Engineer: How does a small protein hold on to the exposed edge of a beta sheet, where backbone groups need hydrogen-bond partners and greasy side chains lie among charged ones? That is the problem posed by the U6 snRNA-associated Sm-like protein LSm6 from an unclassified Yarrowia, and our starting point is a 72-residue minibinder.

The target sequence: MSSTDKVRYDPSSFLGEISGKKVNVRVSTGTTFSGVLQSVDGYMSIVLENAEELVDDKVVGIYDDDVFIRGNNVLYVAAADK

The starting binder: DNYFRIMFFDNVGGFYIPLGTIRVPKKELDEKKLEEIKAEIDNAVSKIKDEKIAEETKKSAYELVEKFAKEQ

A model of the two together, with the target as the first chain:
């Protein structure tokens, strides 16, 4: 039995589990990117495929190429579990 | 399980700091459960050092969870 079985925060494990899934990434510039998670590096930099840029739930941009998000700008990442 | 997960971060001086993961059920997201999730968001966001960023993050996360609740 463990009183320390609280959820351990491991960003690489979470991001590895959701690779290839559609995610919402909130950034410090006040926008959200919605796209398919292609890769994450060791600095939490994120590459999204087929990304849409959202402001106030409205699409303000659509990207045919991959979108690169610097890790130091990421506020949260949301994705469906499995 | 059938959850959406939201992982929060704080970024200070080029360091990211993972703050926690919140699970939002895909189903049975009634108003009581929604309030519980919002309280978890508040707790995670309270750890963000920049108050303006914390407030913006909270509002965005609330909107995301509200959207999930409506799509049920």
């Amino acid at each position: 039995m463990s009183s320390t079985d609280k959820v351990r925060y491991d960003p690489s494990s979470f991001l590895g589990e959701i690779s290839g899934k559609k995610v919402n990434v909130r950034v410090s510039t006040g926008t959200t990117f919605s796209g398919v998670l292609q890769s994450v590096d060791g600095y939490m930099s994120i590459v999204l495929e087929n990304a849409e840029e959202l402001v106030d739930d409205k699409v303000v941009g659509i990207y045919d190429d991959d979108v690169f998000i610097r890790g130091n700008n990421v506020l949260y990442v949301a994705a469906a579990d499995k | 399980d059938n959850y959406f997960r939201i992982m929060f971060f704080d970024n200070v001086g080029g360091f990211y700091i993972p703050l926690g993961t919140i699970r939002v059920p895909k189903k049975e997201l009634d108003e009581k459960k929604l309030e519980e999730i919002k309280a978890e968001i508040d707790n995670a966001v309270s750890k963000i050092k920049d108050e303006k960023i914390a407030e913006e993050t909270k509002k965005s996360a609330y909107e995301l969870v509200e959207k999930f609740a409506k799509e049920q």

Analyst: Every structure and binding effect here is a model's prediction, presumably a reasonable guess, but not a measurement. The binder's first strand pairs with the target's backbone at Leu75, Val77, Ala79 and Asp81. Its second strand reaches the target's Pro11 and Met44, and its second helix lies over the target's Arg26, Leu75 and Tyr76.

Engineer: Each step makes swaps in the running best binder. What does methionine 7 to phenylalanine do?

Analyst: Predicted affinity holds level. On the first strand, the ring keeps the target's Phe14 and trades Pro11 for Leu15, Ile18 and Val77, but the binder's Phe9 loses its backbone bond to the target's Leu75. Gains and losses may cancel, and methionine stays.

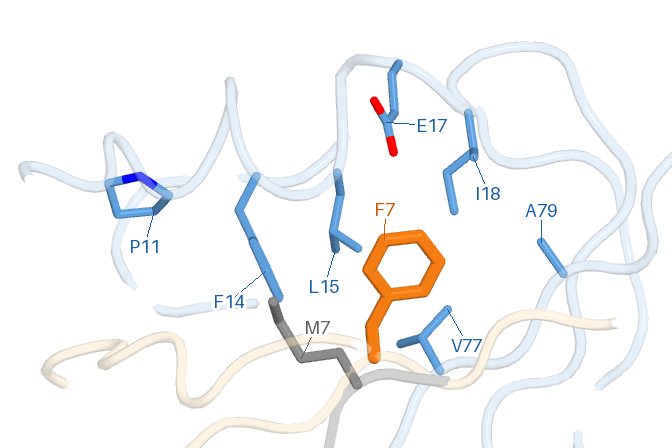
Methionine 7 to phenylalanine near the target's Pro11, Phe14 and Val77, with the old side chain gray, the new one orange and target residues blue. Throughout, dashed lines are the polar contacts of just the one model drawn; some don't hold up in repeat predictions, and the text doesn't count them.

Engineer: And aspartate 1 to serine?

Analyst: The predicted effect is neutral. The binder's tip merely grazes the target, at Asp81 before and Lys82 afterward, so little seems at stake. The swap is not kept.

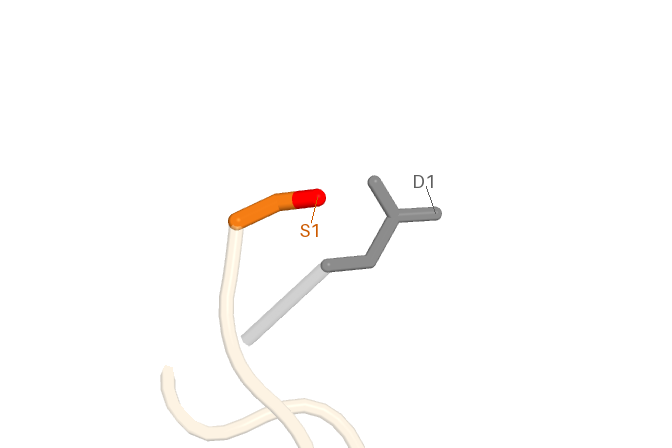
Aspartate 1 to serine, with the old binder laid onto the new pose and no target residue close enough to draw.

Engineer: What about leucine 19 to tryptophan, isoleucine 53 to leucine and threonine 57 to aspartate together?

Analyst: Predicted affinity falls steeply, and the model cannot place the binder reliably. Binder Leu19 had no lasting target contact, Ile53 rested on the target's Leu75, and Thr57 skimmed Leu75 and Tyr76. A carboxylate beside that greasy patch could be costly, but no swap is isolated.

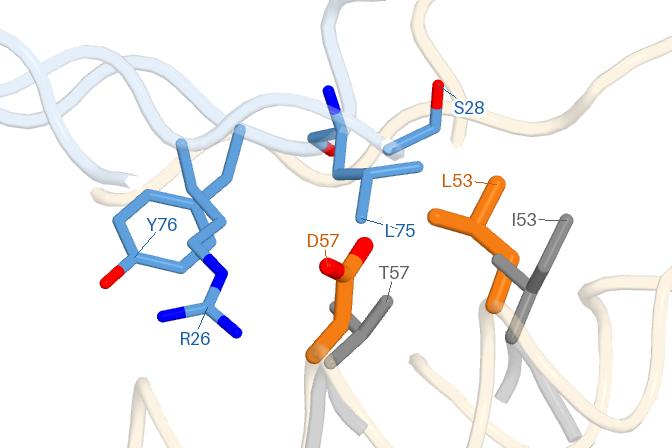
Threonine 57 to aspartate and isoleucine 53 to leucine, laid onto the earlier design's pose, near the target's Arg26, Leu75 and Tyr76.

Engineer: Serine 60 to tyrosine?

Analyst: The predicted effect is negative, with no dependable pose. From the binder's helix, serine hydrogen-bonded to the target's Arg26 and Tyr76. Tyrosine also has a hydroxyl, but carries it much farther out, on a ring that probably lacks room.

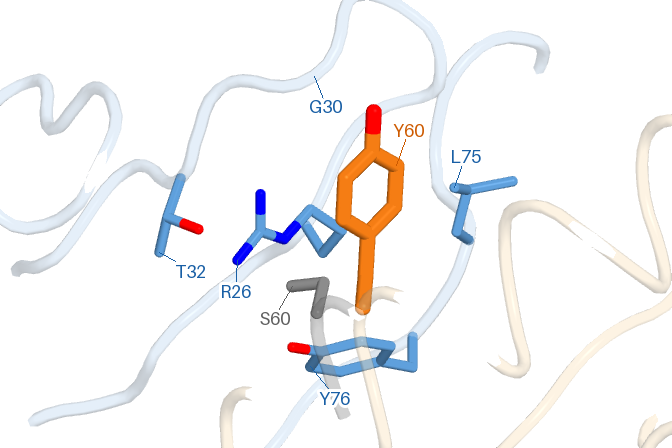
Serine 60 to tyrosine beside the target's Arg26, Leu75 and Tyr76.

Engineer: Suppose we combine phenylalanine 4 to leucine, phenylalanine 9 to tyrosine and leucine 64 to valine.

Analyst: Predicted affinity barely moves, so the running best stands. Binder Leu4 shifts from the target's Ala79 and Ala80 to Ala78 and Ala79. Binder Tyr9 keeps the target's Met44 but loses Pro11 and Val74, and Val64 still reaches the target's Tyr76. Largely preserving hydrophobic character may explain the tolerance.

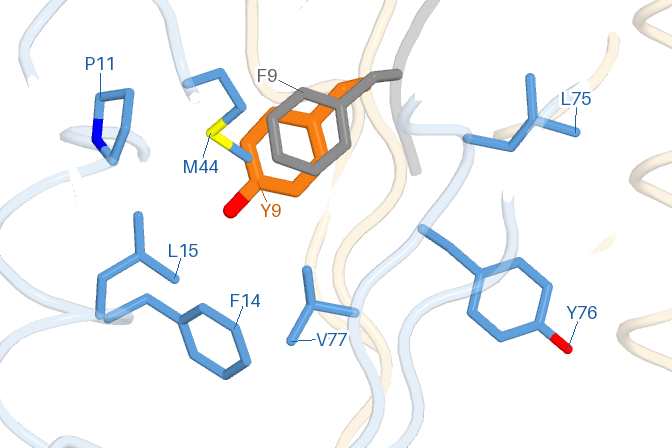
Phenylalanine 9 to tyrosine near the target's Pro11, Met44 and Leu75.

Engineer: How about tyrosine 16 to glutamine, arginine 23 to phenylalanine and alanine 61 to phenylalanine?

Analyst: Predicted affinity falls, and the pose becomes uncertain. Binder Tyr16 covered the target's Pro11 and Met44, Arg23 had no consistent partner, and Ala61 just brushed the target's Tyr76. Lost cover or crowding from a new ring could each be responsible.

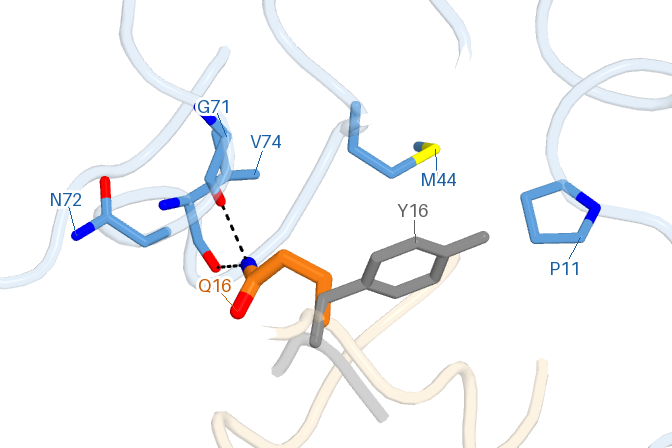
Tyrosine 16 to glutamine near the target's Pro11, Met44 and Gly71.

Engineer: Tyrosine 3 to phenylalanine?

Analyst: There is no real predicted effect. This position bonds to the target's Asp81 backbone to backbone, which presumably needs no side-chain hydroxyl. The bond persists, and the running best keeps tyrosine.

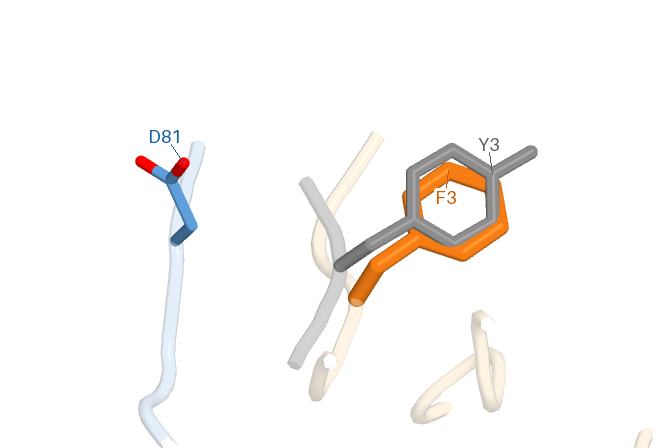
Tyrosine 3 to phenylalanine beside the target's Asp81.

Engineer: What happens with lysine 67 to arginine?

Analyst: Predicted affinity is essentially unchanged. Either positive side chain reaches from the binder's helix to form a salt bridge with the target's Asp57, so they look interchangeable. Lysine remains.

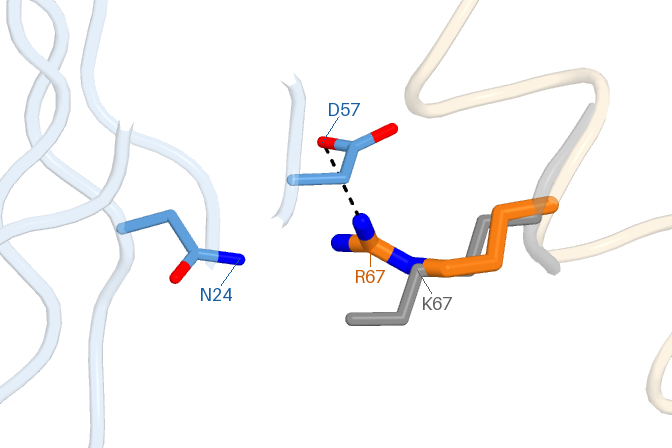
Lysine 67 to arginine near the target's Asn24 and Asp57.

Engineer: And proline 18 to lysine?

Analyst: The predicted effect is neutral again. On the second strand, proline lay against the target's Pro11, while lysine leans on Tyr9, perhaps through its hydrocarbon stem. That looks like an even exchange, and it is not adopted.

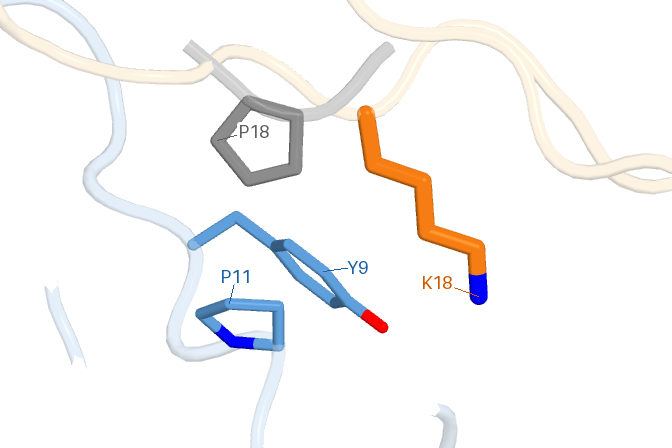
Proline 18 to lysine near the target's Tyr9 and Pro11.

Engineer: Take methionine 7 to valine, arginine 23 to phenylalanine and leucine 64 to isoleucine.

Analyst: The predicted effect is negative, and no trustworthy pose emerges. Binder Met7 spanned the target's Pro11 and Phe14, which valine may be too short to do, while Leu64 met the target's Tyr76. Binder Phe23 also appeared in an earlier setback, so blame stays unassigned.

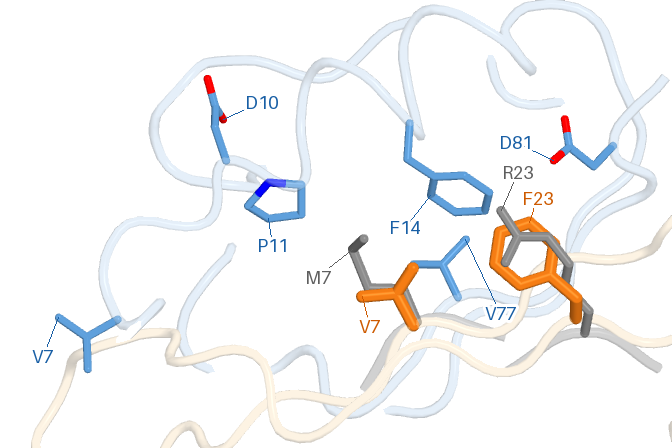
Methionine 7 to valine and arginine 23 to phenylalanine near the target's Pro11, Phe14 and Asp81.

Engineer: Leucine 64 to phenylalanine, on its own?

Analyst: Predicted affinity falls, leaving the binder's placement in doubt. Leucine sat against the target's Tyr76, as did valine in a tolerated combination. A rigid ring may be too bulky between the helix and that tyrosine.

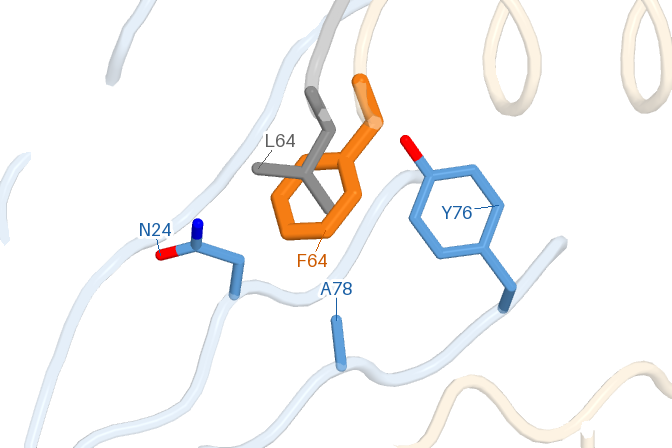
Leucine 64 to phenylalanine near the target's Asn24, Tyr76 and Ala78.

Engineer: What does tyrosine 16 to threonine do?

Analyst: Predicted affinity rises, making this the running best. Threonine gives up the target's Pro11, keeps Met44, nestles against Gly71 and hydrogen-bonds to the backbone of Gly71 and Asn72. Its short arm plausibly suits this spot, offering a hydroxyl for the backbone and a methyl for the greasy neighbour.

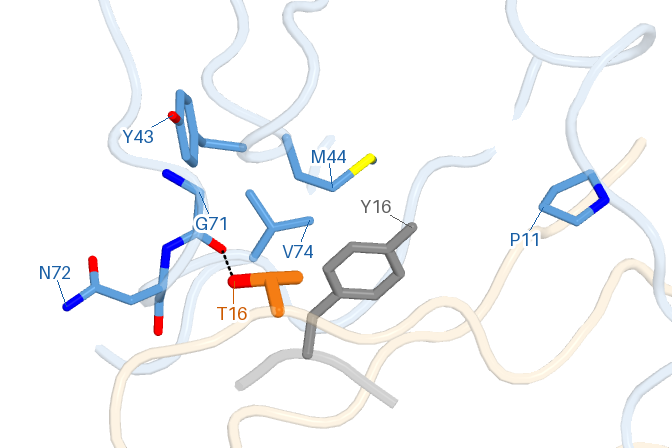
Tyrosine 16 to threonine near the target's Met44, Gly71 and Asn72.

Engineer: With that in place, proline 18 to isoleucine?

Analyst: The predicted effect is negative, so proline stays. Isoleucine retains the target's Pro11 and adds Tyr9, but binder Thr16 loses its close fit to the target's Gly71 and its bond to Asn72. Lysine was tolerated before Thr16 arrived, so proline may not be essential; the branched side chain perhaps nudges the strand.

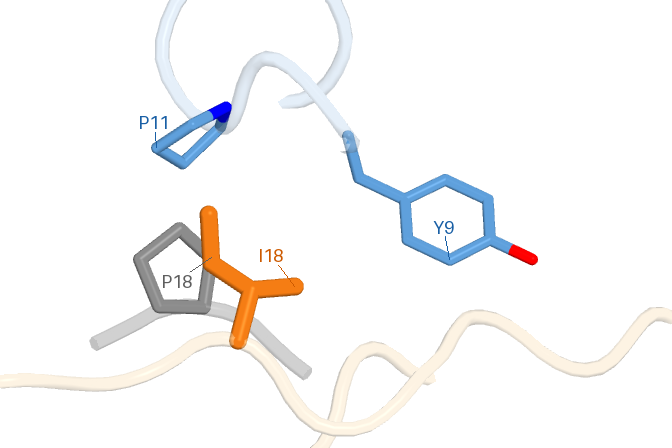
Proline 18 to isoleucine beside the target's Tyr9 and Pro11.

Engineer: What of isoleucine 6 to alanine, phenylalanine 9 to histidine and isoleucine 53 to leucine?

Analyst: The predicted effect is strongly negative, with no credible pose. Binder Ile6 covered the target's Tyr76 and Ala78, Phe9 lay among the target's Met44 and Val74 through Val77, and Ile53 only skimmed Leu75. Shrinking one hydrophobic anchor and making another polar could explain it, though Leu53 featured in the earlier steep drop too.

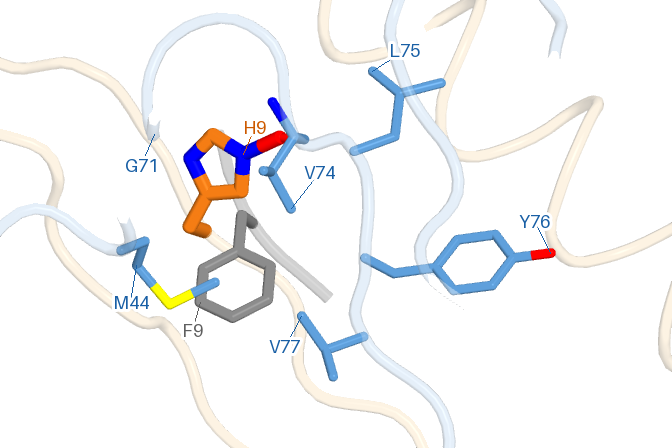
Phenylalanine 9 to histidine among the target's Met44, Val74, Leu75 and Val77.

Engineer: Aspartate 1 to alanine, isoleucine 6 to valine and serine 60 to glutamine?

Analyst: Predicted affinity falls sharply, and the model finds no convincing arrangement. Binder Asp1 hardly met the target, but valine trims the cover over the target's Tyr76 and Ala78, and glutamine replaces the small hydrogen-bonding partner of Arg26 and Tyr76. Crowding at binder position 60 would fit the tyrosine result, although this step cannot establish it.

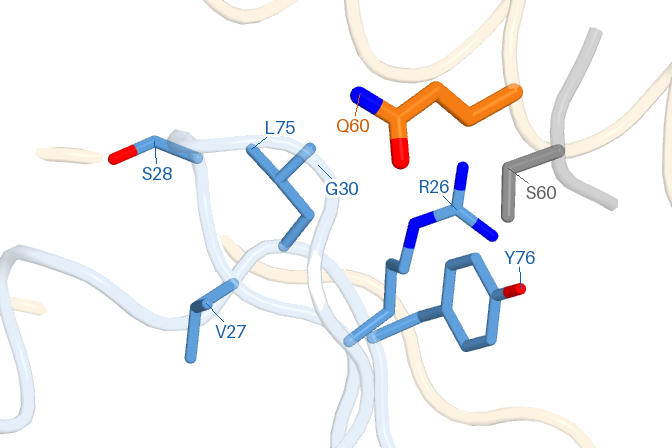
Serine 60 to glutamine near the target's Arg26, Leu75 and Tyr76.

Engineer: And threonine 21 to leucine?

Analyst: Predicted affinity rises substantially, and this becomes the running best. Threonine, on the second strand, scarcely reached the target's Tyr9; leucine settles against Val7, Tyr9 and Phe14. Burying that hydrophobic patch likely drives the gain. Binder Thr16 loses the same contacts as with isoleucine at 18, so that loss alone need not be decisive.

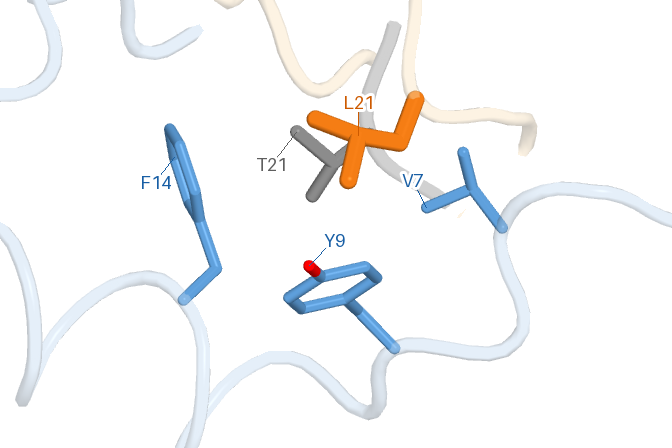
Threonine 21 to leucine beside the target's Val7, Tyr9 and Phe14.

Engineer: How do aspartate 1 to serine, lysine 26 to leucine and glutamate 63 to lysine fare?

Analyst: The predicted effect is positive, and all three carry forward. The contacts do not explain it well: binder position 1 loses a salt bridge to the target's Lys82, Leu26 has no stable partner, and Lys63 only brushes the target's Asp56 and Asp57. Reversing the charge near those aspartates might help, but that is untested alone.

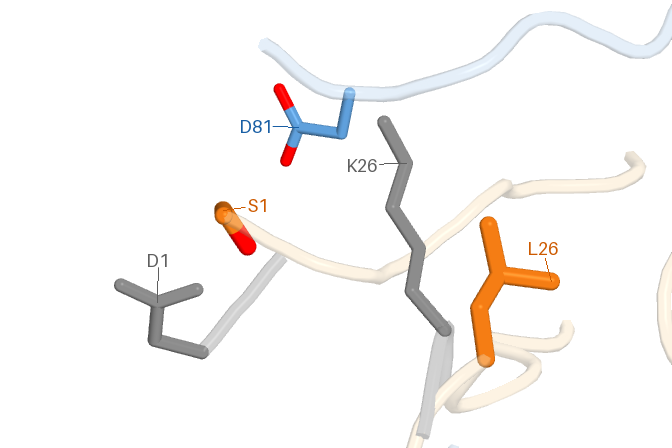
Aspartate 1 to serine and lysine 26 to leucine, with the old binder laid onto the new pose and the target's Asp81 drawn.

Engineer: What about phenylalanine 4 to tyrosine, methionine 7 to phenylalanine and phenylalanine 68 to valine?

Analyst: Predicted affinity rises, and the set is kept. Binder Tyr4 still covers the target's Ala78 and Ala79, adding Ala80 and a hydrogen bond to Asn24. Binder Phe7 keeps the target's Tyr9, Pro11 and Phe14 and adds Asp10. Position 68 stays clear of the target, while binder Arg23 ends up near the target's like-charged Arg8. Phe7 was neutral alone earlier, so either its surroundings now suit it or the other swaps supply the gain.

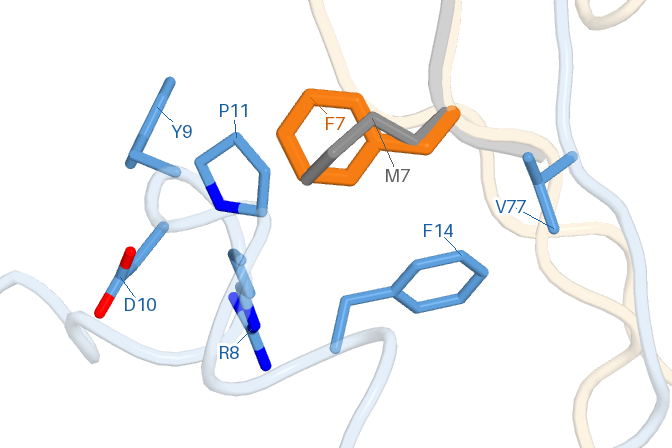
Methionine 7 to phenylalanine near the target's Tyr9, Asp10, Pro11 and Phe14.

Engineer: Which design is best overall?

Analyst: That last one, with a confidently modelled interface and predicted affinity far above the start.

Its sequence: SNYYRIFFFDNVGGFTIPLGLIRVPLKELDEKKLEEIKAEIDNAVSKIKDEKIAEETKKSAYKLVEKVAKEQ

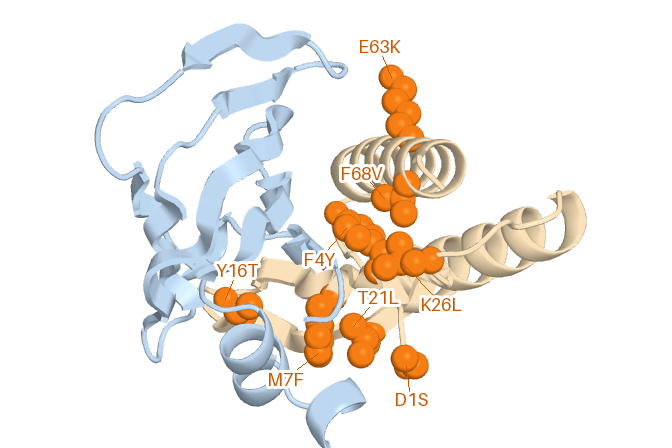
The whole final complex, with the target pale blue, the binder pale orange and side chains that differ from the start as orange spheres.

Engineer: So what does this target want from a binder?

Analyst: The predictions favor a strand paired along the target's Leu75 to Asp81, with hydrophobic side chains at binder positions 4, 6, 7, 8 and 9, and Arg5 bridging to the target's Glu17 and Asp81. The clearest gains come from the second strand: leucine at 21 for the hydrophobic patch around the target's Phe14, and threonine at 16 for the backbone at Gly71. On the helix, they favor a small hydrogen-bonding serine at 60 and a modest aliphatic residue at 64, both facing the target's Tyr76.

They argue against large rings at 60 or 64 and isoleucine at 18. Less certainly, because those swaps came in groups, they discourage shrinking 6 or 7, histidine at 9, leucine at 53 and aspartate at 57.